User: The target is an HD-GYP domain-containing protein from Paenibacillaceae: MKDEWYLELLLQLLKKDATTYEHSLRVGKLCEIMAGHLNLDEKEAKHLIHGGYLHDIGKIHIPEDILKKDSTLTKEEWKMMQTHALLGSEMMCKYVSIDQEILEVIQFHHERWNGKGYPCGLSQNEIPKLARICGILDSFDSMVSIRPYCQSKTFAEAKEELVLCSGTQFDKEYVDIFIRWSASFEEVYLPQKIHK

The starting binder is a nanobody: EVQLVESGGGLVQPGGSLRLSCVGSGRGSIFSIMGWYRQAPGQEPEFLARIKIRKEAEYADSVKGRFTISRDLAKSTVYLQMDYLKPEDTAVYYCNAGYFLRKKEAWGQGTQVTVSS

Predicted structure:
């Protein structure tokens, strides 16, 4: 991020749940790569990238015993968890300079192409483009990341799942672009070489 | 599909109290704003109160101090506690819910409140 004003909020997220913080950093990096492949102009790229870093910021307000639960959430706990999308956009809208397109990524990144998502149940092109893109990258990270108490998928398994859910959960156009350039996204998860 | 269902209406004497409830259900029942309106016969709907997801509340001047709005996020439920009821409060009370970044909203079918001696 070029601007550091998000840093305090991301540090609050780290204090709340390090796994969510690290997930958010990786999704922001995936969004940067996707912005390049889509040839987004500087402004739209910034919206996607900042939306990616901030997409889960509303989890600051989710009760810790729900956020960190290692078993199936009850119906009420699940409904509380889903509120992070609206909590995030509401808390961020109070910042004078935040663009609405960033708020839209935060609020709508869990909408599904088939209209079965949340918070609004938007479908297809009703879902903001950048939220449709962020949702794909968010799901990929969630599938392949090493997490306590969860078995992660291989890159091949995760790509297969994205294709399987194309046209239902995800916008096919952006899944196709992800698959075409998958090597560049997968590099986010490779060990960095250390120089001396 | 989103559905809002009101309950708790009825007949009450002047000076009495009622508590209205409205439960949201179905797909898209995660609301940024929930609120209450009322409509007496032959009149336009009147805004009463609304409450945001972080529980900031707003009231119409006509009910401030007598009505209290609250919500339960986990149950997608909004409540209206109505105290010191007057005959002028007689109306059909409607639950409303909506979203911050979209002009999409849902309405309940209403519950009758009658205040009479």

Where does it sit?

Expert: Every structure and binding effect here comes from computation, and none is an experimental finding. Numbering runs sequentially along each chain, without an antibody scheme.

The site is mostly helical. The binder's CDR1 lies against target K79, T83 and L86, and CDR2 against H61, L87 and E90. CDR3 spans target C93, the stretch from L103 to F108, and a loop around C120. The framework also touches target E76 and M80.

User: The first candidate carries F31->P in CDR1. Does that strengthen or weaken the complex?

Expert: It is predicted to weaken it greatly. Binder F31 only grazes target L86, yet with proline the binder has no reliable placement. Proline restricts the backbone and removes a large side chain, so it may disturb the loop's shape. The starting design remains the current lead.

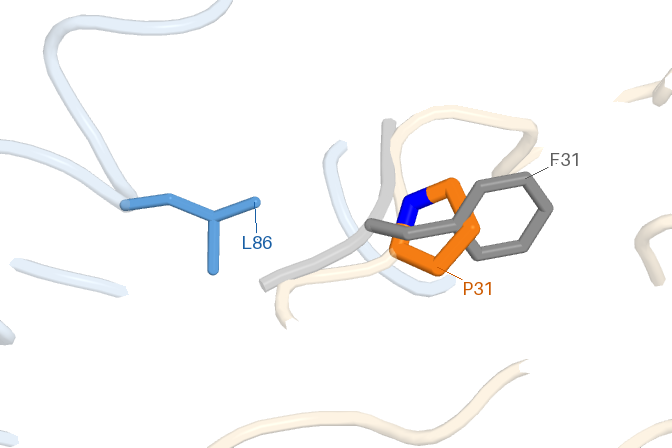
F31->P beside target L86, with the old side chain gray, the new one orange and target residues blue. Dashes in these pictures mark polar contacts in a single prediction; some don't hold up in repeat predictions, and the text doesn't count them.

User: Following K104->R in CDR3, how does the binder compare with the current lead?

Expert: It is predicted to bind comparably. Lysine and arginine both hydrogen bond to the backbone of target C120, so either long, positive donor seems to serve. The lead keeps K104.

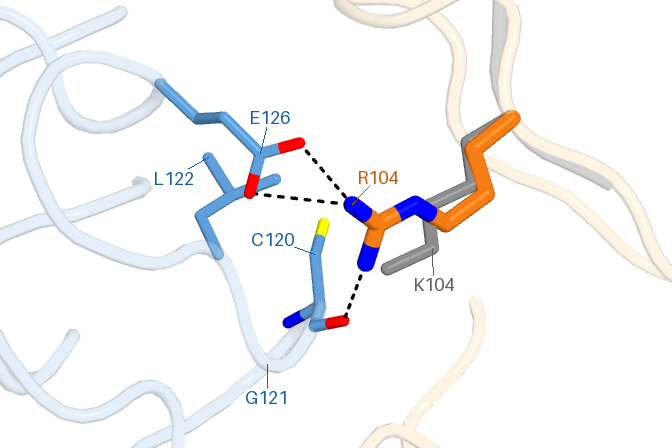
K104->R with target C120, G121, L122 and E126.

User: Gain, loss or no change from R102->Q, also in CDR3?

Expert: A predicted loss. Binder R102 forms a salt bridge with target E104, hydrogen bonds to the backbone of E126 and rests against F108. Glutamine touches F108 and L122 but makes neither polar link. The positive charge probably matters beside these acidic residues, and R102 stays.

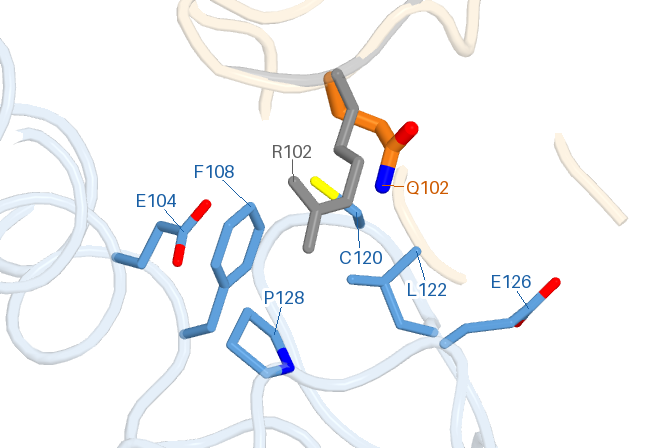
R102->Q with target E104, F108, L122 and E126.

User: Does S32->D in CDR1 push affinity up or down?

Expert: Neither, the predictions suggest. Serine rests against target L86, while aspartate only brushes L86 and Q107. Elsewhere, binder R54 gains a salt bridge with target E90 but loses its backbone hydrogen bond there, and binder R27 lets go of target G115. The changes may offset each other, and the mutation is not kept.

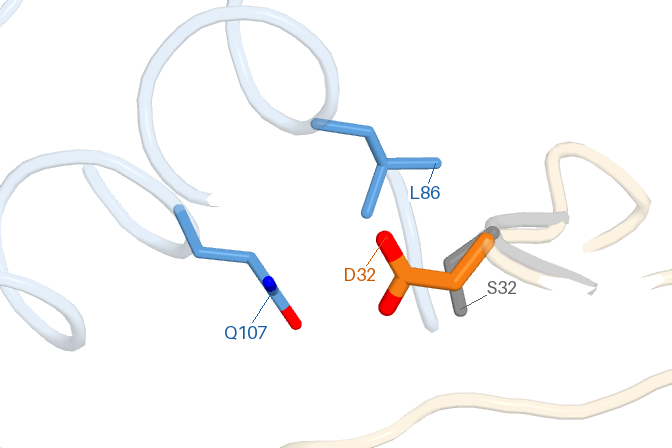
S32->D near target L86 and Q107.

User: Rate I53->V in CDR2: helps, hurts or neutral?

Expert: It helps predicted binding. Isoleucine lies against target T83, L86, L87 and E90. Valine gives up T83, keeps the rest and adds a hydrogen bond from its backbone to E90. The shorter hydrophobic side chain may let the loop settle closer to the helix. This candidate becomes the current lead.

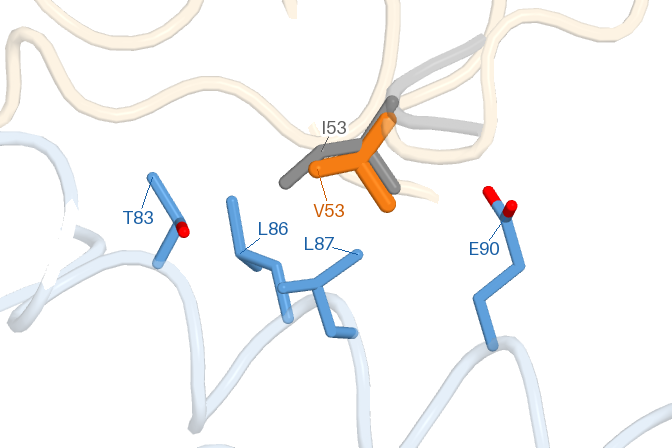
I53->V against target T83, L86, L87 and E90.

User: Does K52->N, next door, strengthen or weaken the complex?

Expert: It weakens the modelled complex. Binder K52 lies against target E90, which asparagine scarcely reaches. Binder V53 and R54 also lose their backbone hydrogen bonds to E90, although R54 gains a salt bridge there. A long, positive side chain seems better suited to this glutamate, so K52 stays.

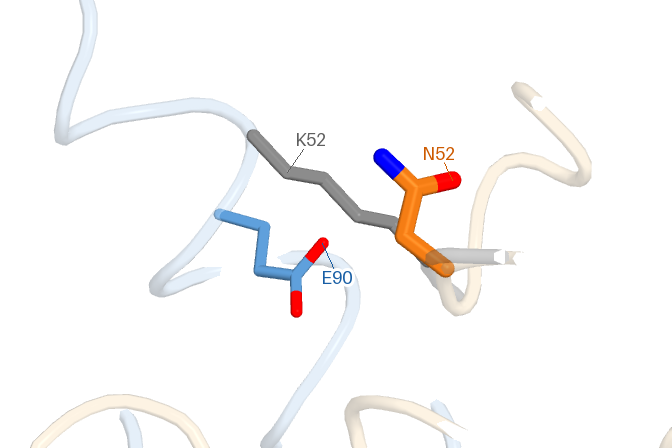
K52->N beside target E90.

User: With F100->N in CDR3, how does the binder compare with the current lead?

Expert: It is expected to bind better. In the lead, phenylalanine sits against target S89 and C93. Asparagine trades that packing for a hydrogen bond to target Q107, and binder S32 gains contact with target L86. A compact polar partner for Q107 appears to be worth more than the ring, even though binder E56 loses its salt bridge with target K94. The mutation joins V53 in the lead.

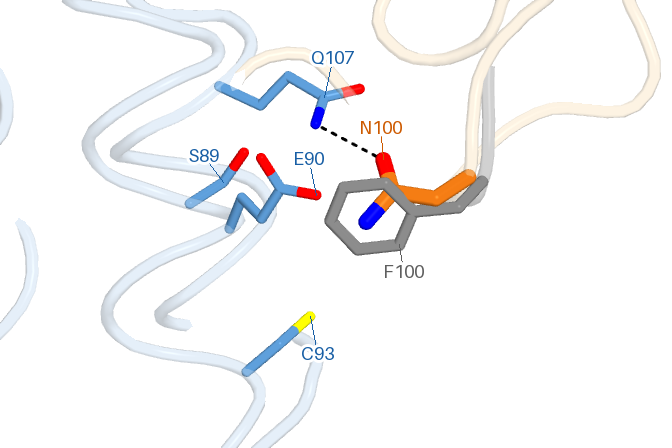
F100->N among target S89, E90, C93 and Q107.

User: Gain, loss or no change from I33->N in CDR1 together with R54->L and E56->D in CDR2?

Expert: A predicted gain. Binder R54 hydrogen bonds to target H61 and, through its backbone, to E90, but holds its positive charge near target K94. Leucine gives up those bonds, removes the repulsion and nestles against H61, L87, E90 and M91, a partly hydrophobic patch.

Position 33 has no lasting target contact before or after. Neither does binder E56 in the lead, while D56 sits near the like charge of target E90. Leucine offers the most plausible explanation, but no mutation is tested alone, so the credit stays shared. All three enter the current lead.

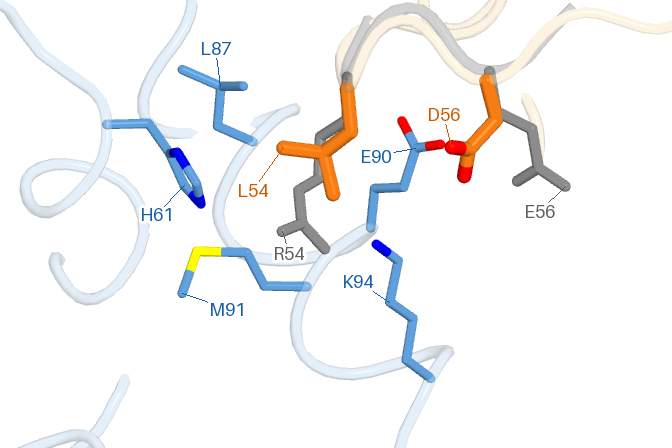
R54->L and E56->D with target H61, L87, E90, M91 and K94.

User: Does L54->Y move affinity up or down?

Expert: Down, in the prediction. Tyrosine keeps leucine's partners and adds hydrogen bonds to target H61 and the backbone of L87. However, binder K52 loses its contact with target E90, and V53 its backbone hydrogen bond there. The ring may displace its neighbors at a cost the new bonds do not repay. L54 stays.

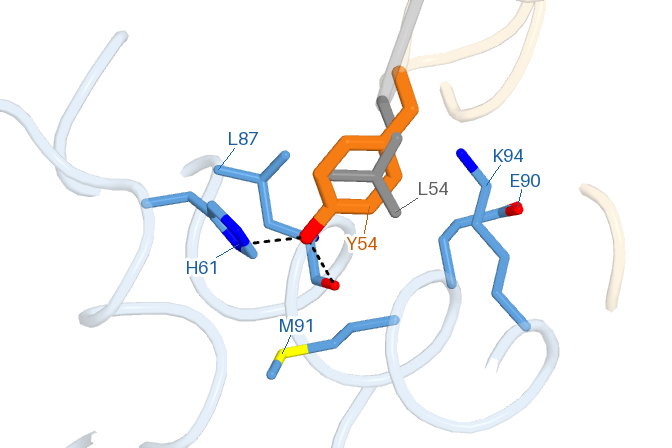
L54->Y with target H61, L87, E90, M91 and K94.

User: How would you rate S32->D in CDR1 combined with Y99->F and N100->Y in CDR3?

Expert: It hurts predicted binding badly. Phenylalanine at 99 still touches target P119 and C120 and adds L86, but lacks the hydroxyl for a hydrogen bond to the P119 backbone. Tyrosine at 100 loses the bond to target Q107 and finds no steady partner. Binder D32 presses on L86, which serine only grazes in this lead.

Since S32->D alone looks neutral in the starting design, the lost CDR3 bonds are the likelier cause, though they cannot be separated. The lead is unchanged.

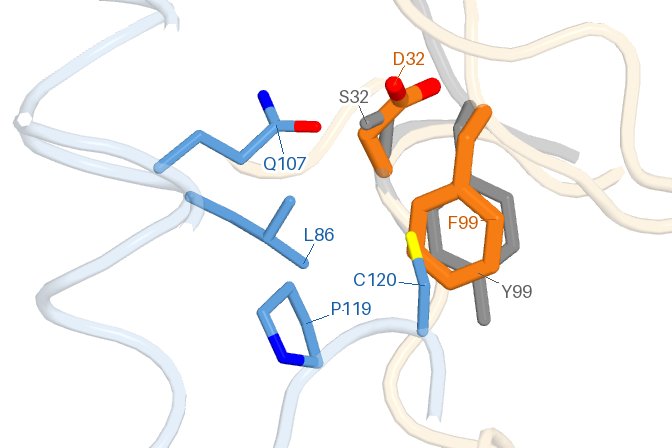
Y99->F and S32->D near target L86, Q107, P119 and C120.

User: Does R27->Q in CDR1 strengthen or weaken the complex?

Expert: It is predicted to do neither. Arginine rests against target K116. Glutamine keeps that contact and adds hydrogen bonds to the backbone of K116 and G117. The contacts do not explain why this brings no clear benefit, and the lead retains R27.

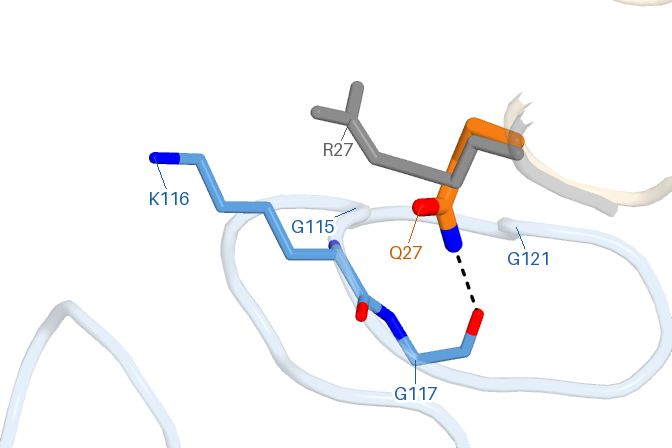
R27->Q beside target G115, K116, G117 and G121.

User: After F31->V, Y99->L and N100->Q together, how does the binder compare with the current lead?

Expert: It is expected to bind far worse. Valine at 31 skims target L86 much as phenylalanine does. Leucine at 99 keeps target C120 but loses both the packing and the hydrogen bond at P119. Glutamine at 100 has asparagine's amide on a longer arm, yet merely brushes target E90, C93 and Q107, suggesting that reach matters. Binder R102 also loses its salt bridge with target E104. No single mutation can be blamed, and none is kept.

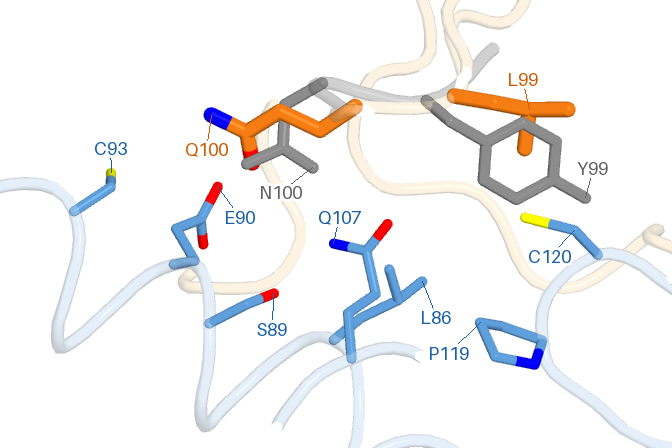
Y99->L and N100->Q with target E90, C93, Q107, P119 and C120.

User: Gain, loss or no change from F31->Y, K52->Y and R102->Y, one in each CDR?

Expert: A large predicted loss. The complex has no dependable arrangement, so the new contacts cannot be read. In the lead, binder F31 grazes target L86, K52 meets E90, and R102 pairs with E104. Removing positive charge beside both glutamates is a plausible cause, consistent with K52->N and R102->Q, but the ring changes could contribute too. The lead stands.

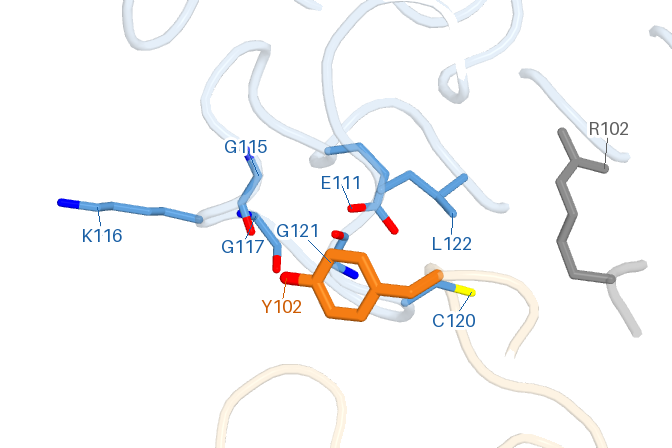
R102->Y, laid onto the earlier design's pose, with target E111, G115, K116, G117, C120, G121 and L122.

User: Would L54->F raise or lower affinity?

Expert: It lowers the computed affinity. Phenylalanine meets target H61, L87, E90 and M91, just as leucine does. As with tyrosine, though, binder K52 loses target E90 and V53 loses its backbone hydrogen bond. That points to the ring's shape, more than tyrosine's hydroxyl, as the difficulty. The lead keeps leucine.

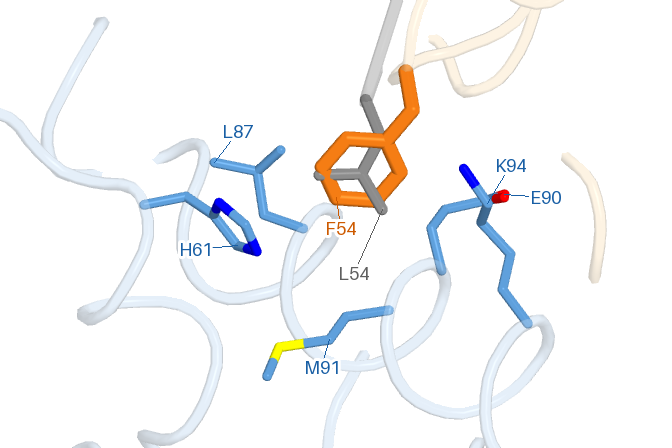
L54->F with target H61, L87, E90, M91 and K94.

User: Is Y99->S helpful, harmful or neutral?

Expert: Harmful, by prediction. Tyrosine lies against target P119 and C120 and hydrogen bonds to the P119 backbone. Serine has a hydroxyl too, but only skims Q107 and C120. This single mutation supports a role for Y99 itself, whose ring probably both provides packing and holds the hydroxyl within reach. Y99 stays.

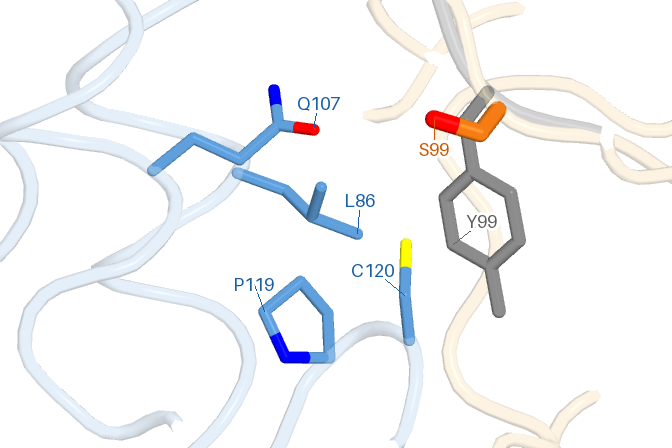
Y99->S near target L86, Q107, P119 and C120.

User: Does L54->V strengthen or weaken the complex?

Expert: The predicted complex is weaker. Valine keeps target E90 but loses H61, L87 and M91, and the E90 contacts of binder K52 and V53 disappear again. Since smaller and larger replacements share that loss, leucine seems to have the right shape to fill the patch while keeping its neighbors seated. L54 is retained.

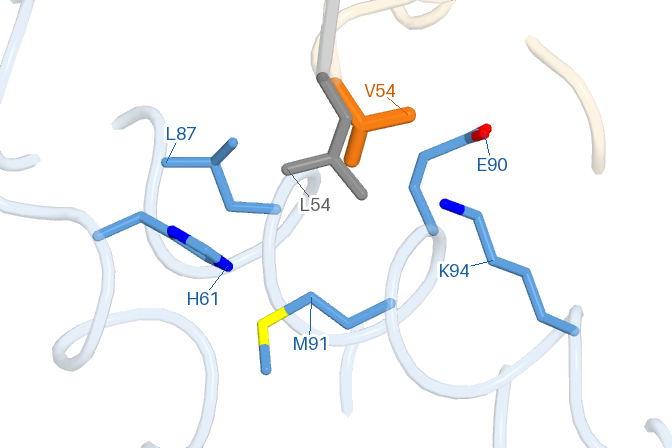
L54->V with target H61, L87, E90, M91 and K94.

User: Which design comes out best overall?

Expert: The one carrying I33->N, I53->V, R54->L, E56->D and F100->N. It is predicted to bind far better than the start, with a confidently modelled interface.

Its sequence is: EVQLVESGGGLVQPGGSLRLSCVGSGRGSIFSNMGWYRQAPGQEPEFLARIKVLKDAEYADSVKGRFTISRDLAKSTVYLQMDYLKPEDTAVYYCNAGYNLRKKEAWGQGTQVTVSS

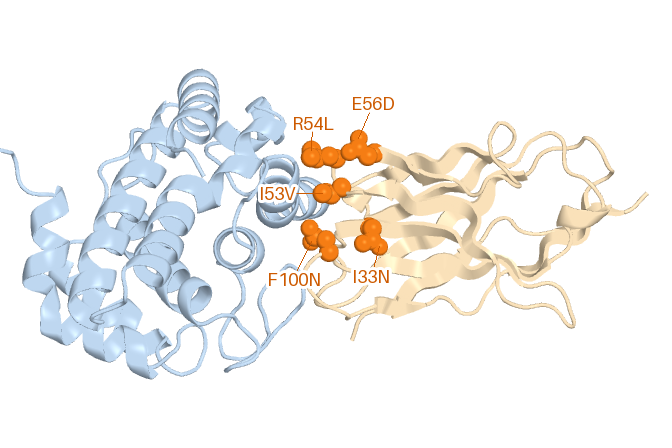
The final complex, with the target pale blue, the binder pale orange and side chains that differ from the start as orange spheres.

User: What does this target want from a binder?

Expert: In CDR2, the predictions favor a small hydrophobic valine at 53 against target L86 and L87, leucine at 54 against H61, L87 and M91, and lysine at 52 beside E90. In CDR3, they favor tyrosine at 99 reaching the P119 backbone, a short amide at 100 for Q107, and arginine at 102 for E104.

Binder S29, I30 and L101 also contact the target, but their alternatives are untested. Lysine or arginine serves at 104, and positions 27 and 32 each tolerate the single mutation tried there.

The predictions argue against proline at 31, aromatic rings or valine at 54, a bulky ring at 100, shrinking Y99, and removing the positive charges at 52 and 102. Extra hydrogen bonds alone do not ensure better predicted binding, especially when a new side chain unseats its neighbors from target E90.